# Mutating a minibinder against an Actinoplanes VHL beta domain protein

The surface this binder covers is a stretch of beta strands, where tyrosine, leucine, valine and histidine side chains lie between loops bearing arginines. It belongs to the von Hippel-Lindau disease tumour suppressor beta domain-containing protein from Actinoplanes.

Target sequence: MNMLARAATAAVGVIAGTAFGACPASATIEPPRDPVPYLLVGVHRKLCGALSSQQIDQTEILLSVANRSRKPAILYWHNTSGGRESGRLIPANGTANYTTYRGHVWEVASGDGTCLSQYVIADDSTRSHIGLS

The starting design, a helical minibinder of 92 residues: SFKSLEEMLEEILEVLDGVEISEENAKKIMENMAEIDVERDEPETLQEMVEIMFKYEIFKDEDAAFDFIFYVEDNADEMLEALKEYQKKLKQ

Predicted complex (target, then binder):
Amino acid sequence: MNMLARAATAAVGVIAGTAFGACPASATIEPPRDPVPYLLVGVHRKLCGALSSQQIDQTEILLSVANRSRKPAILYWHNTSGGRESGRLIPANGTANYTTYRGHVWEVASGDGTCLSQYVIADDSTRSHIGLS
Amino acid sequence: SFKSLEEMLEEILEVLDGVEISEENAKKIMENMAEIDVERDEPETLQEMVEIMFKYEIFKDEDAAFDFIFYVEDNADEMLEALKEYQKKLKQ
């Protein structure tokens, strides 16, 4: 919805025929792409899968996640069985902070819950960051 | 207006509390920056730049380290340009 203030241009936009039908201009506008990693600190990027959090020690690690993309992302923690828990939406241009542990697994998903990437907190990390753009 | 990589390090020291870089560590940082493979995609290049900065215990505490991370988030394009120009000058 960041392409055009469609709701504000009633006669042309809604404008039923213009915004919907065979409008060629709509067909050429690319949707915003999904969030991708841009800046990673203290994590190892992994392919999507059922990775289990395997806590290495009791050191608390601060994890920050910054979403500088134009789309929301959902951040999940993977439990010790590899299941996703505690999904939290991080809006476009949003930031969130978490306390985690070395060996824990975090997943970035698109707004519809489709896994985009996963991250293991590095076994020597003292601070971790996932920057998306 | 290009800001050199050296000027960016000076700005980091000036703007962020809790960052101190000795002359010895500054030299090592610049030597490692020279070795980054800038032909890789920009996220990997930027990640390596950040990892070099964390290698030399220049941050007083975790707050300083996170302030630096968000400085990088805000200045990523300029940092990448500064690195590429630095490496270009070294190859001449």
């Amino acid at each position: 919805m960041n392409m055009l203030a469609r709701a504000a241009t009633a006669a042309v936009g809604v404008i039923a025929g213009t915004a919907f039908g065979a409008c060629p201009a709509s067909a050429t506008i690319e949707p915003p792409r999904d969030p991708v990693p841009y800046l990673l600190v203290g994590v190892h990027r992994k392919l999507c899968g059922a990775l289990s959090s395997q806590q290495i020690d009791q050191t608390e690690i601060l994890l920050s996640v910054a979403n500088r993309s134009r789309k929301p992302a959902i951040l999940y923690w993977h439990n010790t069985s590899g299941g996703r828990e505690s999904g939290r939406l991080i809006p476009a241009n949003g930031t969130a902070n978490y306390t985690t542990y070395r060996g824990h697994v975090w997943e970035v998903a698109s707004g519809d819950g489709t896994c985009l990437s996963q991250y293991v907190i590095a076994d020597d990390s003292t601070r971790s960051h996932i920057g998306l753009s | 207006s290009f800001k050199s990589l050296e000027e960016m390090l000076e700005e980091i020291l000036e703007v962020l509390d809790g960052v101190e870089i000795s002359e010895e560590n500054a030299k090592k940082i610049m030597e490692n920056m020279a070795e980054i493979d800038v032909e890789r995609d920009e996220p990997e290049t930027l990640q390596e730049m950040v990892e070099i900065m964390f290698k030399y215990e220049i941050f007083k505490d975790e707050d300083a380290a996170f302030d630096f991370i968000f400085y990088v988030e805000d200045n990523a394009d300029e940092m990448l340009e500064a690195l590429k120009e630095y490496q270009k000058k070294l190859k001449q």

Nobody has measured binding here; every structure and outcome comes from computational prediction.

At the start, binder helix 3 lays Pro43, Leu46, Gln47, Val50 and Phe54 along the target strand from Tyr38 to Val41. In helix 4, Glu62, Ala65 and Phe66 meet target Arg127, while Ile69, Phe70 and Glu73 gather around target His129. Binder Glu73 and Asp74 form salt bridges with target Arg68. Each mutant is made from, and compared with, the best binder so far, called the parent.

1. What does I69F, in helix 4, do to binding? Predicted affinity decreases sharply. The parent's Ile69 rests against target Val41 and His129, whereas the mutant cannot be placed reliably on the target. A rigid aromatic ring may be too large for the space that isoleucine fills.

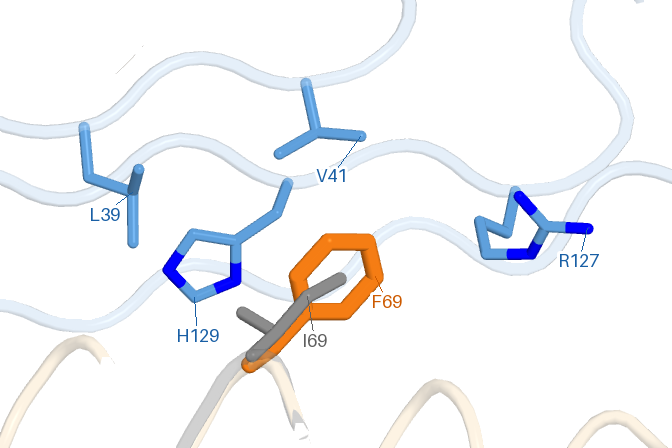
I69F laid onto the parent's pose, with the old side chain gray, the new one orange, and target Leu39, Val41, Arg127 and His129 blue. These views use one predicted model apiece and draw its polar contacts as dashes; a bond that most other predictions lack is treated as absent in the text.

2. What about L13E in helix 1 together with F54R in helix 3? This mutant is predicted to bind better and becomes the parent. Binder position 13 has no lasting target contact before or after. Phe54 lies against target Val41, which Arg54 only grazes. These contacts do not explain the gain, and neither mutation can claim it alone.

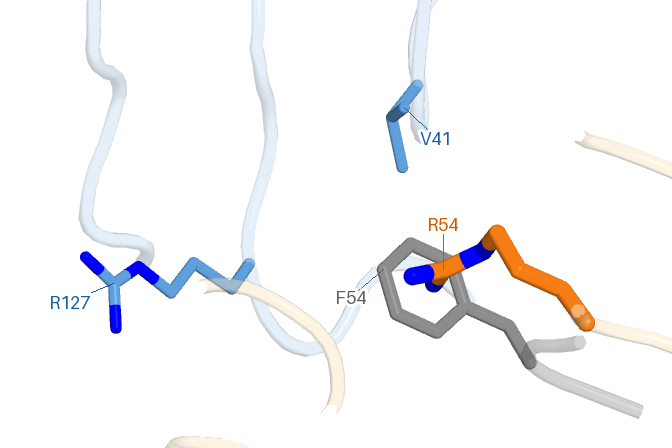
F54R beside target Val41 and Arg127.

3. How does L46I, which moves a side-chain branch in helix 3, fare? The modelled interface improves, and the mutation is carried forward. Both isomers sit against target Tyr38. Elsewhere, binder Glu73 gains contact with target Ala66, and binder Gln47 stops packing against target Leu40, so the benefit may come from a small resettling of the interface.

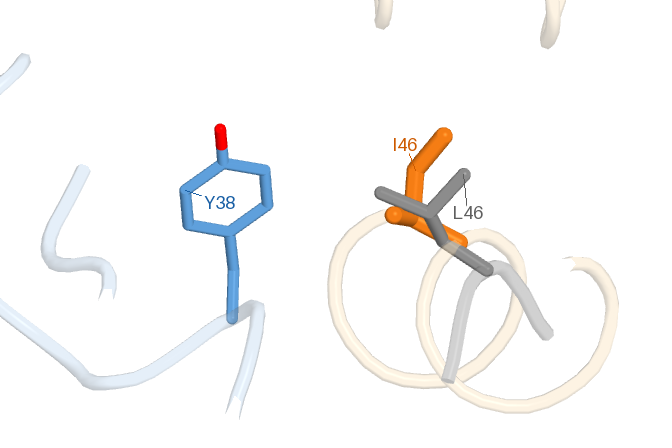
L46I next to target Tyr38.

4. What follows from R54K in helix 3 and E62D in helix 4, both preserving charge? The result is a large predicted loss. Lysine, like arginine, only brushes target Val41. Binder Glu62 skims target Thr126 and Arg127, and the shorter aspartate reaches just Thr126. Such faint contacts leave the size of the loss unexplained.

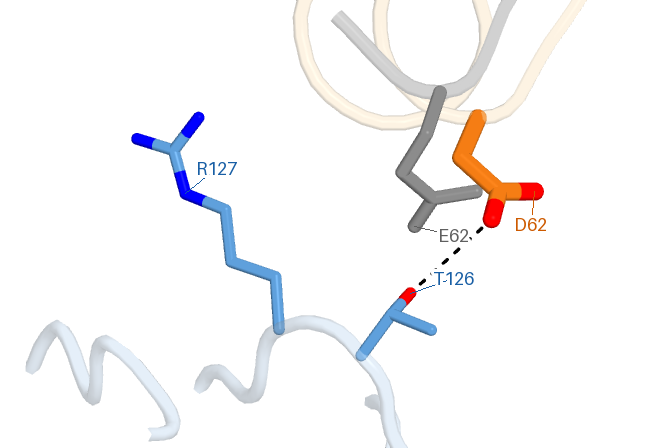
E62D near target Thr126 and Arg127.

5. And if helix 4 carries F70V? The mutation is predicted to be severely damaging. Binder Phe70 leans on target His129, and with valine no dependable arrangement emerges. A short, branched side chain probably cannot cover the histidine as a broad ring does.

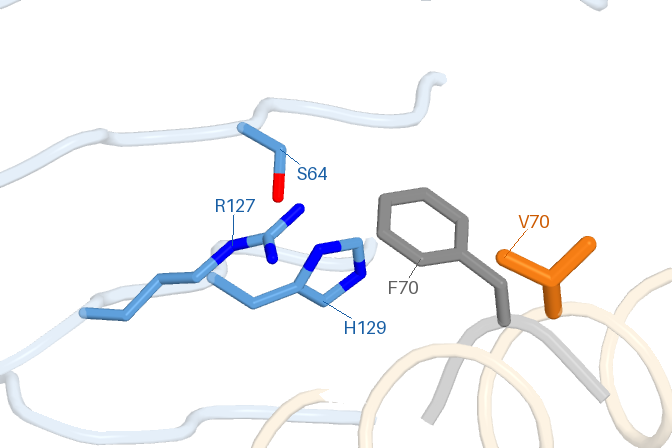
F70V on the parent's pose, with target Ser64, Arg127 and His129.

6. What comes of two leucines, R54L in helix 3 and F66L in helix 4? The modelled interface deteriorates badly. Leu54 settles against target Val41, but where binder Phe66 spans target Val41, Arg127, Ser128 and His129, Leu66 merely grazes Ser64 and His129. Among other changes, binder Glu62 gains a salt bridge to target Arg127, and binder Glu73 loses its hydrogen bond to target Tyr38. Removing the ring is a plausible cause, though it is not tested alone.

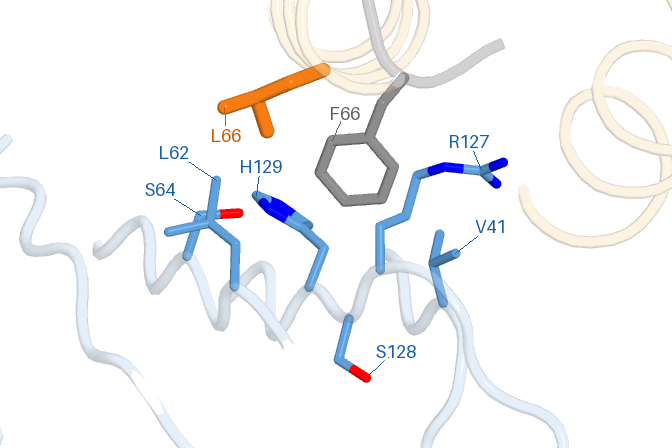
F66L among target Val41, Ser64, Arg127, Ser128 and His129.

7. How do two histidines fare, Q47H in helix 3 and F66H in helix 4? The mutant is predicted to bind far worse. In the parent, Gln47 hydrogen-bonds to the backbone of target Leu40, and Phe66 covers the patch around target Val41. The mutant has no trustworthy placement. Histidine may lack glutamine's reach, phenylalanine's hydrophobic face, or both.

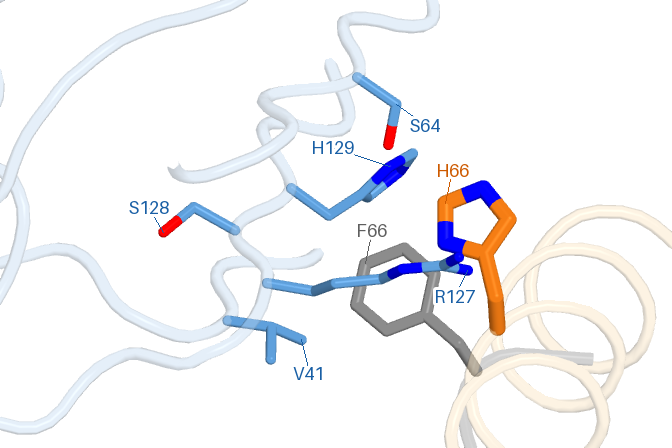
F66H with target Val41, Arg127, Ser128 and His129.

8. What happens when V50W adds bulk to helix 3? Predicted affinity decreases steeply. Binder Val50 touches target Leu39, and tryptophan extends to Val41 as well. Meanwhile, binder Phe66 loses target Val41, Ser128 and His129. The indole seems to win its contact at a neighbour's expense.

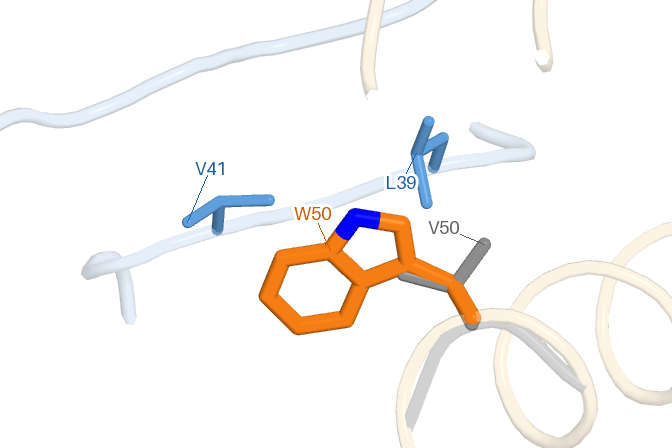
V50W by target Leu39 and Val41, with the parent laid onto the new pose.

9. What is the effect of F66A and Y86S, both in helix 4? Together they bring a heavy predicted loss. Binder Tyr86 has no persistent target contact, while Phe66 lies across target Val41 and Arg127 to His129. The mutant finds no clear binding position. Alanine probably leaves a gap, although Y86S could also disturb the binder's fold.

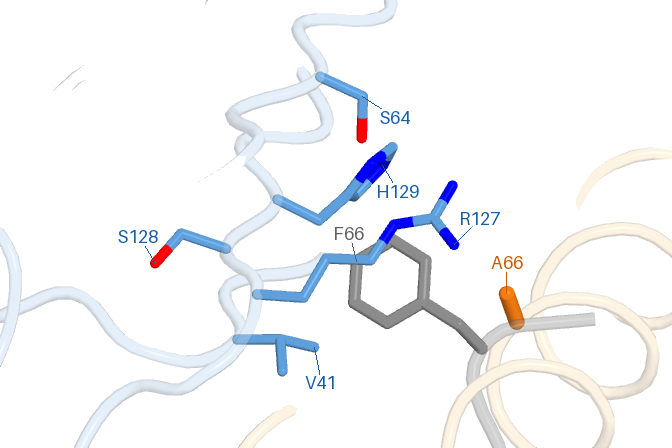
F66A on the parent's pose, facing target Val41, Arg127, Ser128 and His129.

10. Where does E73M, removing a charge from helix 4, lead? It is predicted to be highly damaging. Binder Glu73 hydrogen-bonds to target Tyr38 and His129, has a backbone hydrogen bond with Arg68, and touches Leu39 and Ala66. With methionine, the docking becomes uncertain. Similar length is apparently insufficient without the carboxylate's hydrogen bonds.

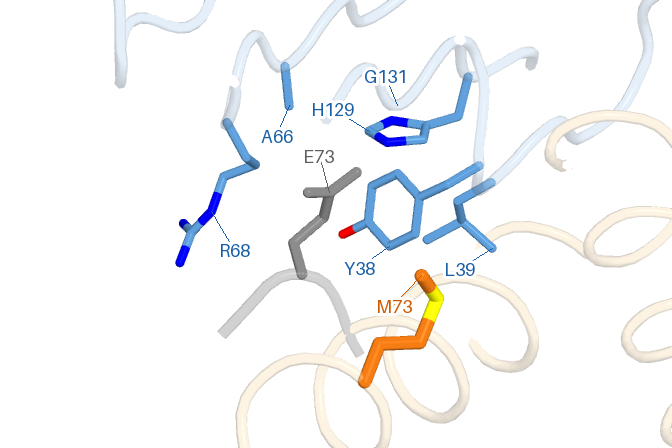
E73M on the parent's pose, amid target Tyr38, Leu39, Ala66, Arg68 and His129.

11. What if both interface helices gain aromatic rings, through I46F and I69W? Predicted affinity decreases greatly. The parent's Ile46 meets target Tyr38, and its Ile69 meets target Val41 and His129; the mutant has no convincing fit. Crowding at binder position 69 would agree with I69F, but the share due to I46F is unknown.

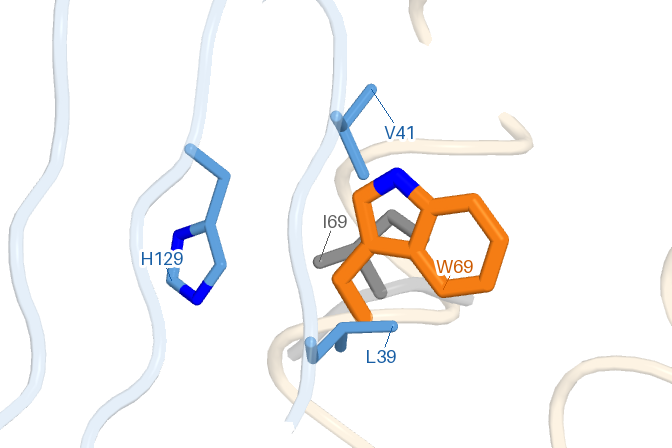
I69W beside target Leu39, Val41 and His129.

12. How does a charge reversal in helix 4, E73K, turn out? This mutant is predicted to bind much worse. Glutamate's hydrogen bonds to target Tyr38 and His129 give way to a poorly defined complex. Lysine's charged tip cannot accept hydrogen bonds and may be repelled by target Arg68. Together with E73M, this points to a need for the carboxylate.

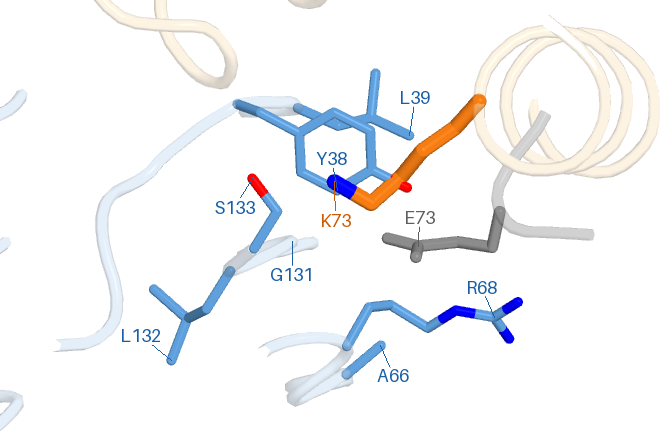
E73K on the parent's pose, near target Tyr38, Leu39, Ala66 and Arg68.

13. What about I46M in helix 3 with I69N in helix 4? The pair is predicted to be very damaging. The isoleucines supply nonpolar contact with target Tyr38, Val41 and His129, and without them the binder's position is unresolved. Burying a polar asparagine beside target Val41 could be costly, though the flexible methionine may contribute.

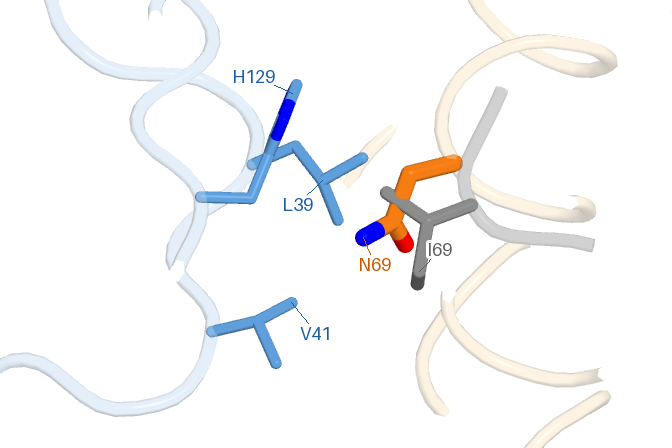
I69N with target Leu39, Val41 and His129.

14. What results from I69M and F70L, which keep both helix 4 sites hydrophobic? There is a large predicted loss. The parent's Ile69 and Phe70 both press on target His129, with Ile69 also reaching Val41, but the mutant cannot be docked with confidence. Shape seems to matter as well as hydrophobicity, at one site or both.

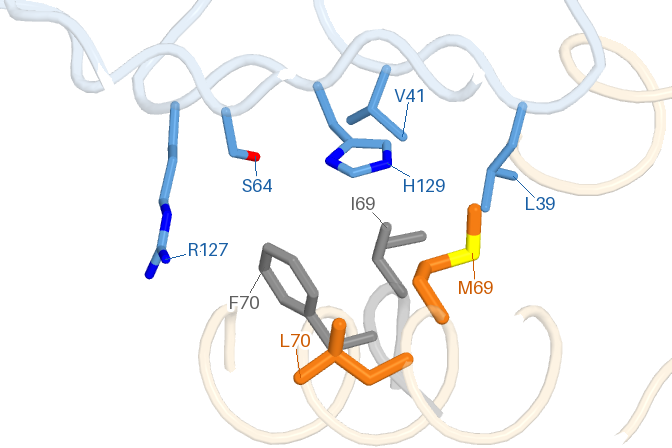
I69M and F70L on the parent's pose, with target Leu39, Val41, Ser64 and His129.

15. How does the design respond to D63Q in helix 4? The modelled interface deteriorates markedly. Both side chains only skim target Arg127, yet the binder shifts, and its Glu73 gains a salt bridge to target Arg68 while leaving Ala66. Losing a negative charge near target Arg127 may matter, but the direct contacts explain little.

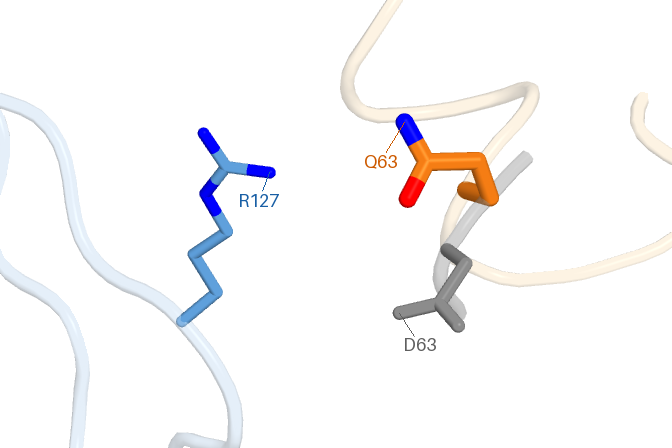
D63Q near target Arg127.

16. What does A76W do, farther along helix 4? Predicted affinity decreases substantially. Binder Ala76 makes only glancing contact with target Tyr38, and the tryptophan mutant has no reliable placement. A light contact need not mean spare room, and the indole may simply not fit.

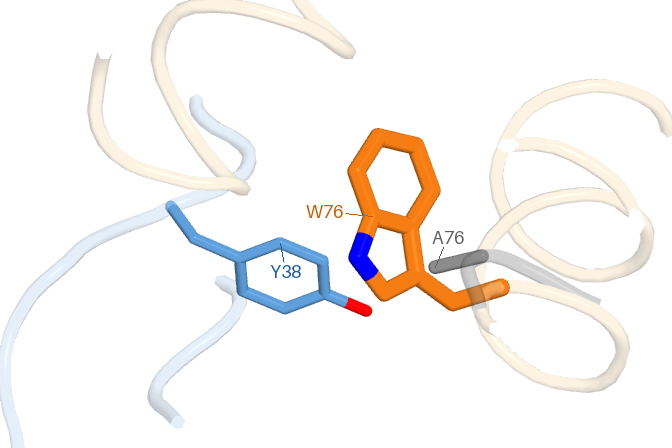
A76W on the parent's pose, beside target Tyr38.

17. What if Q47E turns an amide in helix 3 into an acid? The mutant is predicted to bind far worse. Binder Gln47 hydrogen-bonds to the backbone of target Leu40, while with glutamate the complex is left uncertain. Glutamine can donate a hydrogen bond and charged glutamate cannot, which may be the reason, as may the added charge itself.

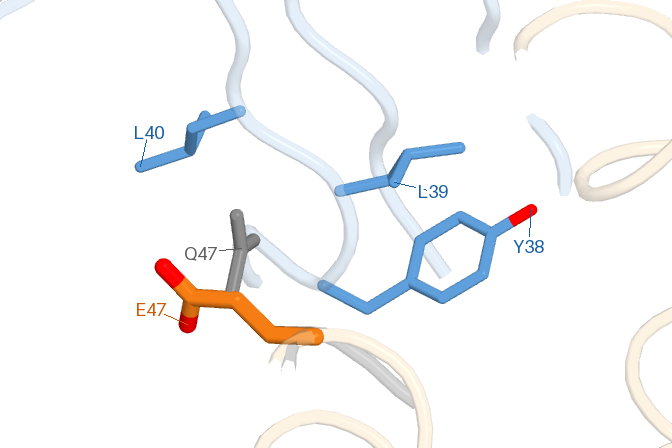
Q47E on the parent's pose, along target Tyr38, Leu39 and Leu40.

18. How do A34S in helix 2 and F70I in helix 4 work out? They give a steep predicted loss. Binder position 34 makes no stable target contact either way. Where Phe70 rests on target His129, isoleucine only brushes it and Ser64. The binder shifts, and its Glu73 loses target Ala66 and the backbone hydrogen bond with Arg68. As with F70V, the missing ring is suspect, though A34S is not ruled out.

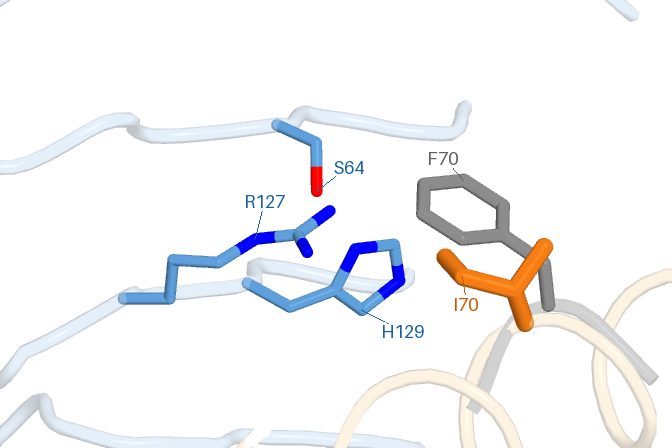
F70I near target Ser64, Arg127 and His129.

19. What happens when I46L restores leucine in helix 3 and E57L alters the following loop? Predicted affinity increases, and both mutations are kept. Binder position 46 stays against target Tyr38, and position 57 has no lasting contact before or after. Binder Pro43 moves from target Tyr38 to Val36 and Ser133. Binder Gln47 trades its hydrogen bond to target Leu40 for packing against Tyr38, and binder Val50 leaves target Leu39. Since L46I helps in an earlier parent, this gain may depend on the loop change, but no mutant isolates it.

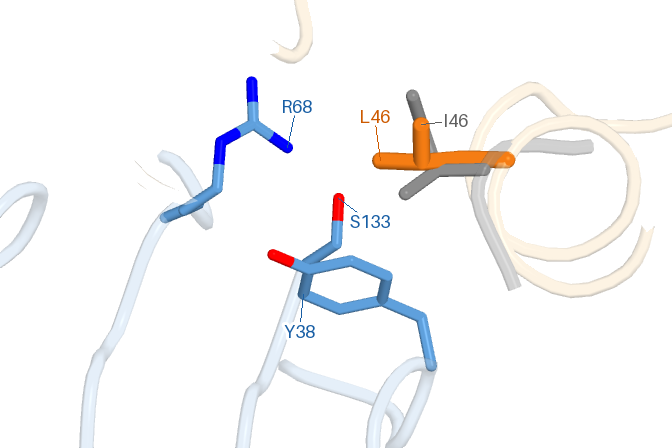
I46L with target Tyr38, Arg68 and Ser133, the parent laid onto the new pose.

This last mutant is the best design overall. It differs from the start by L13E, F54R and E57L, has a confidently modelled interface, and is predicted to bind far better than the starting design.

Final sequence: SFKSLEEMLEEIEEVLDGVEISEENAKKIMENMAEIDVERDEPETLQEMVEIMRKYLIFKDEDAAFDFIFYVEDNADEMLEALKEYQKKLKQ

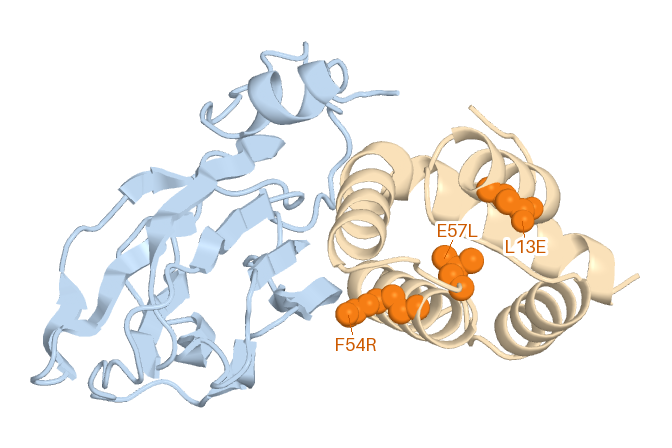
The whole final complex, with the target pale blue, the binder pale orange, and the side chains changed by L13E, F54R and E57L as orange spheres.

So what does this target want from a binder? The predictions favor a closely fitted hydrophobic group on helix 4: phenylalanine at 66 across target Val41 and Arg127 to His129, isoleucine at 69 against target Leu39, Val41 and His129, and phenylalanine at 70 over target Ser64 and His129. Beside these, they favor glutamate at 73, hydrogen-bonding to target Tyr38 and His129. On helix 3, they favor leucine or isoleucine at 46 and glutamine at 47, next to target Tyr38.

At the rim, acidic side chains appear to suit the target's arginine-bearing loops. In the final model, binder Asp77 pairs with target Arg68, binder Glu62 hydrogen-bonds to target Thr126, and binder Asp63 is retained. The binder's Glu13, Arg54 and Leu57 accompany the predicted gains without forming firm contacts themselves.

The predictions argue against large rings at binder positions 50, 69 and 76, removing the acid at 63 or 73, adding one at 47, and shrinking the side chain at 70. Replacing binder Phe66 also looks unfavorable, although it is only ever changed alongside another residue.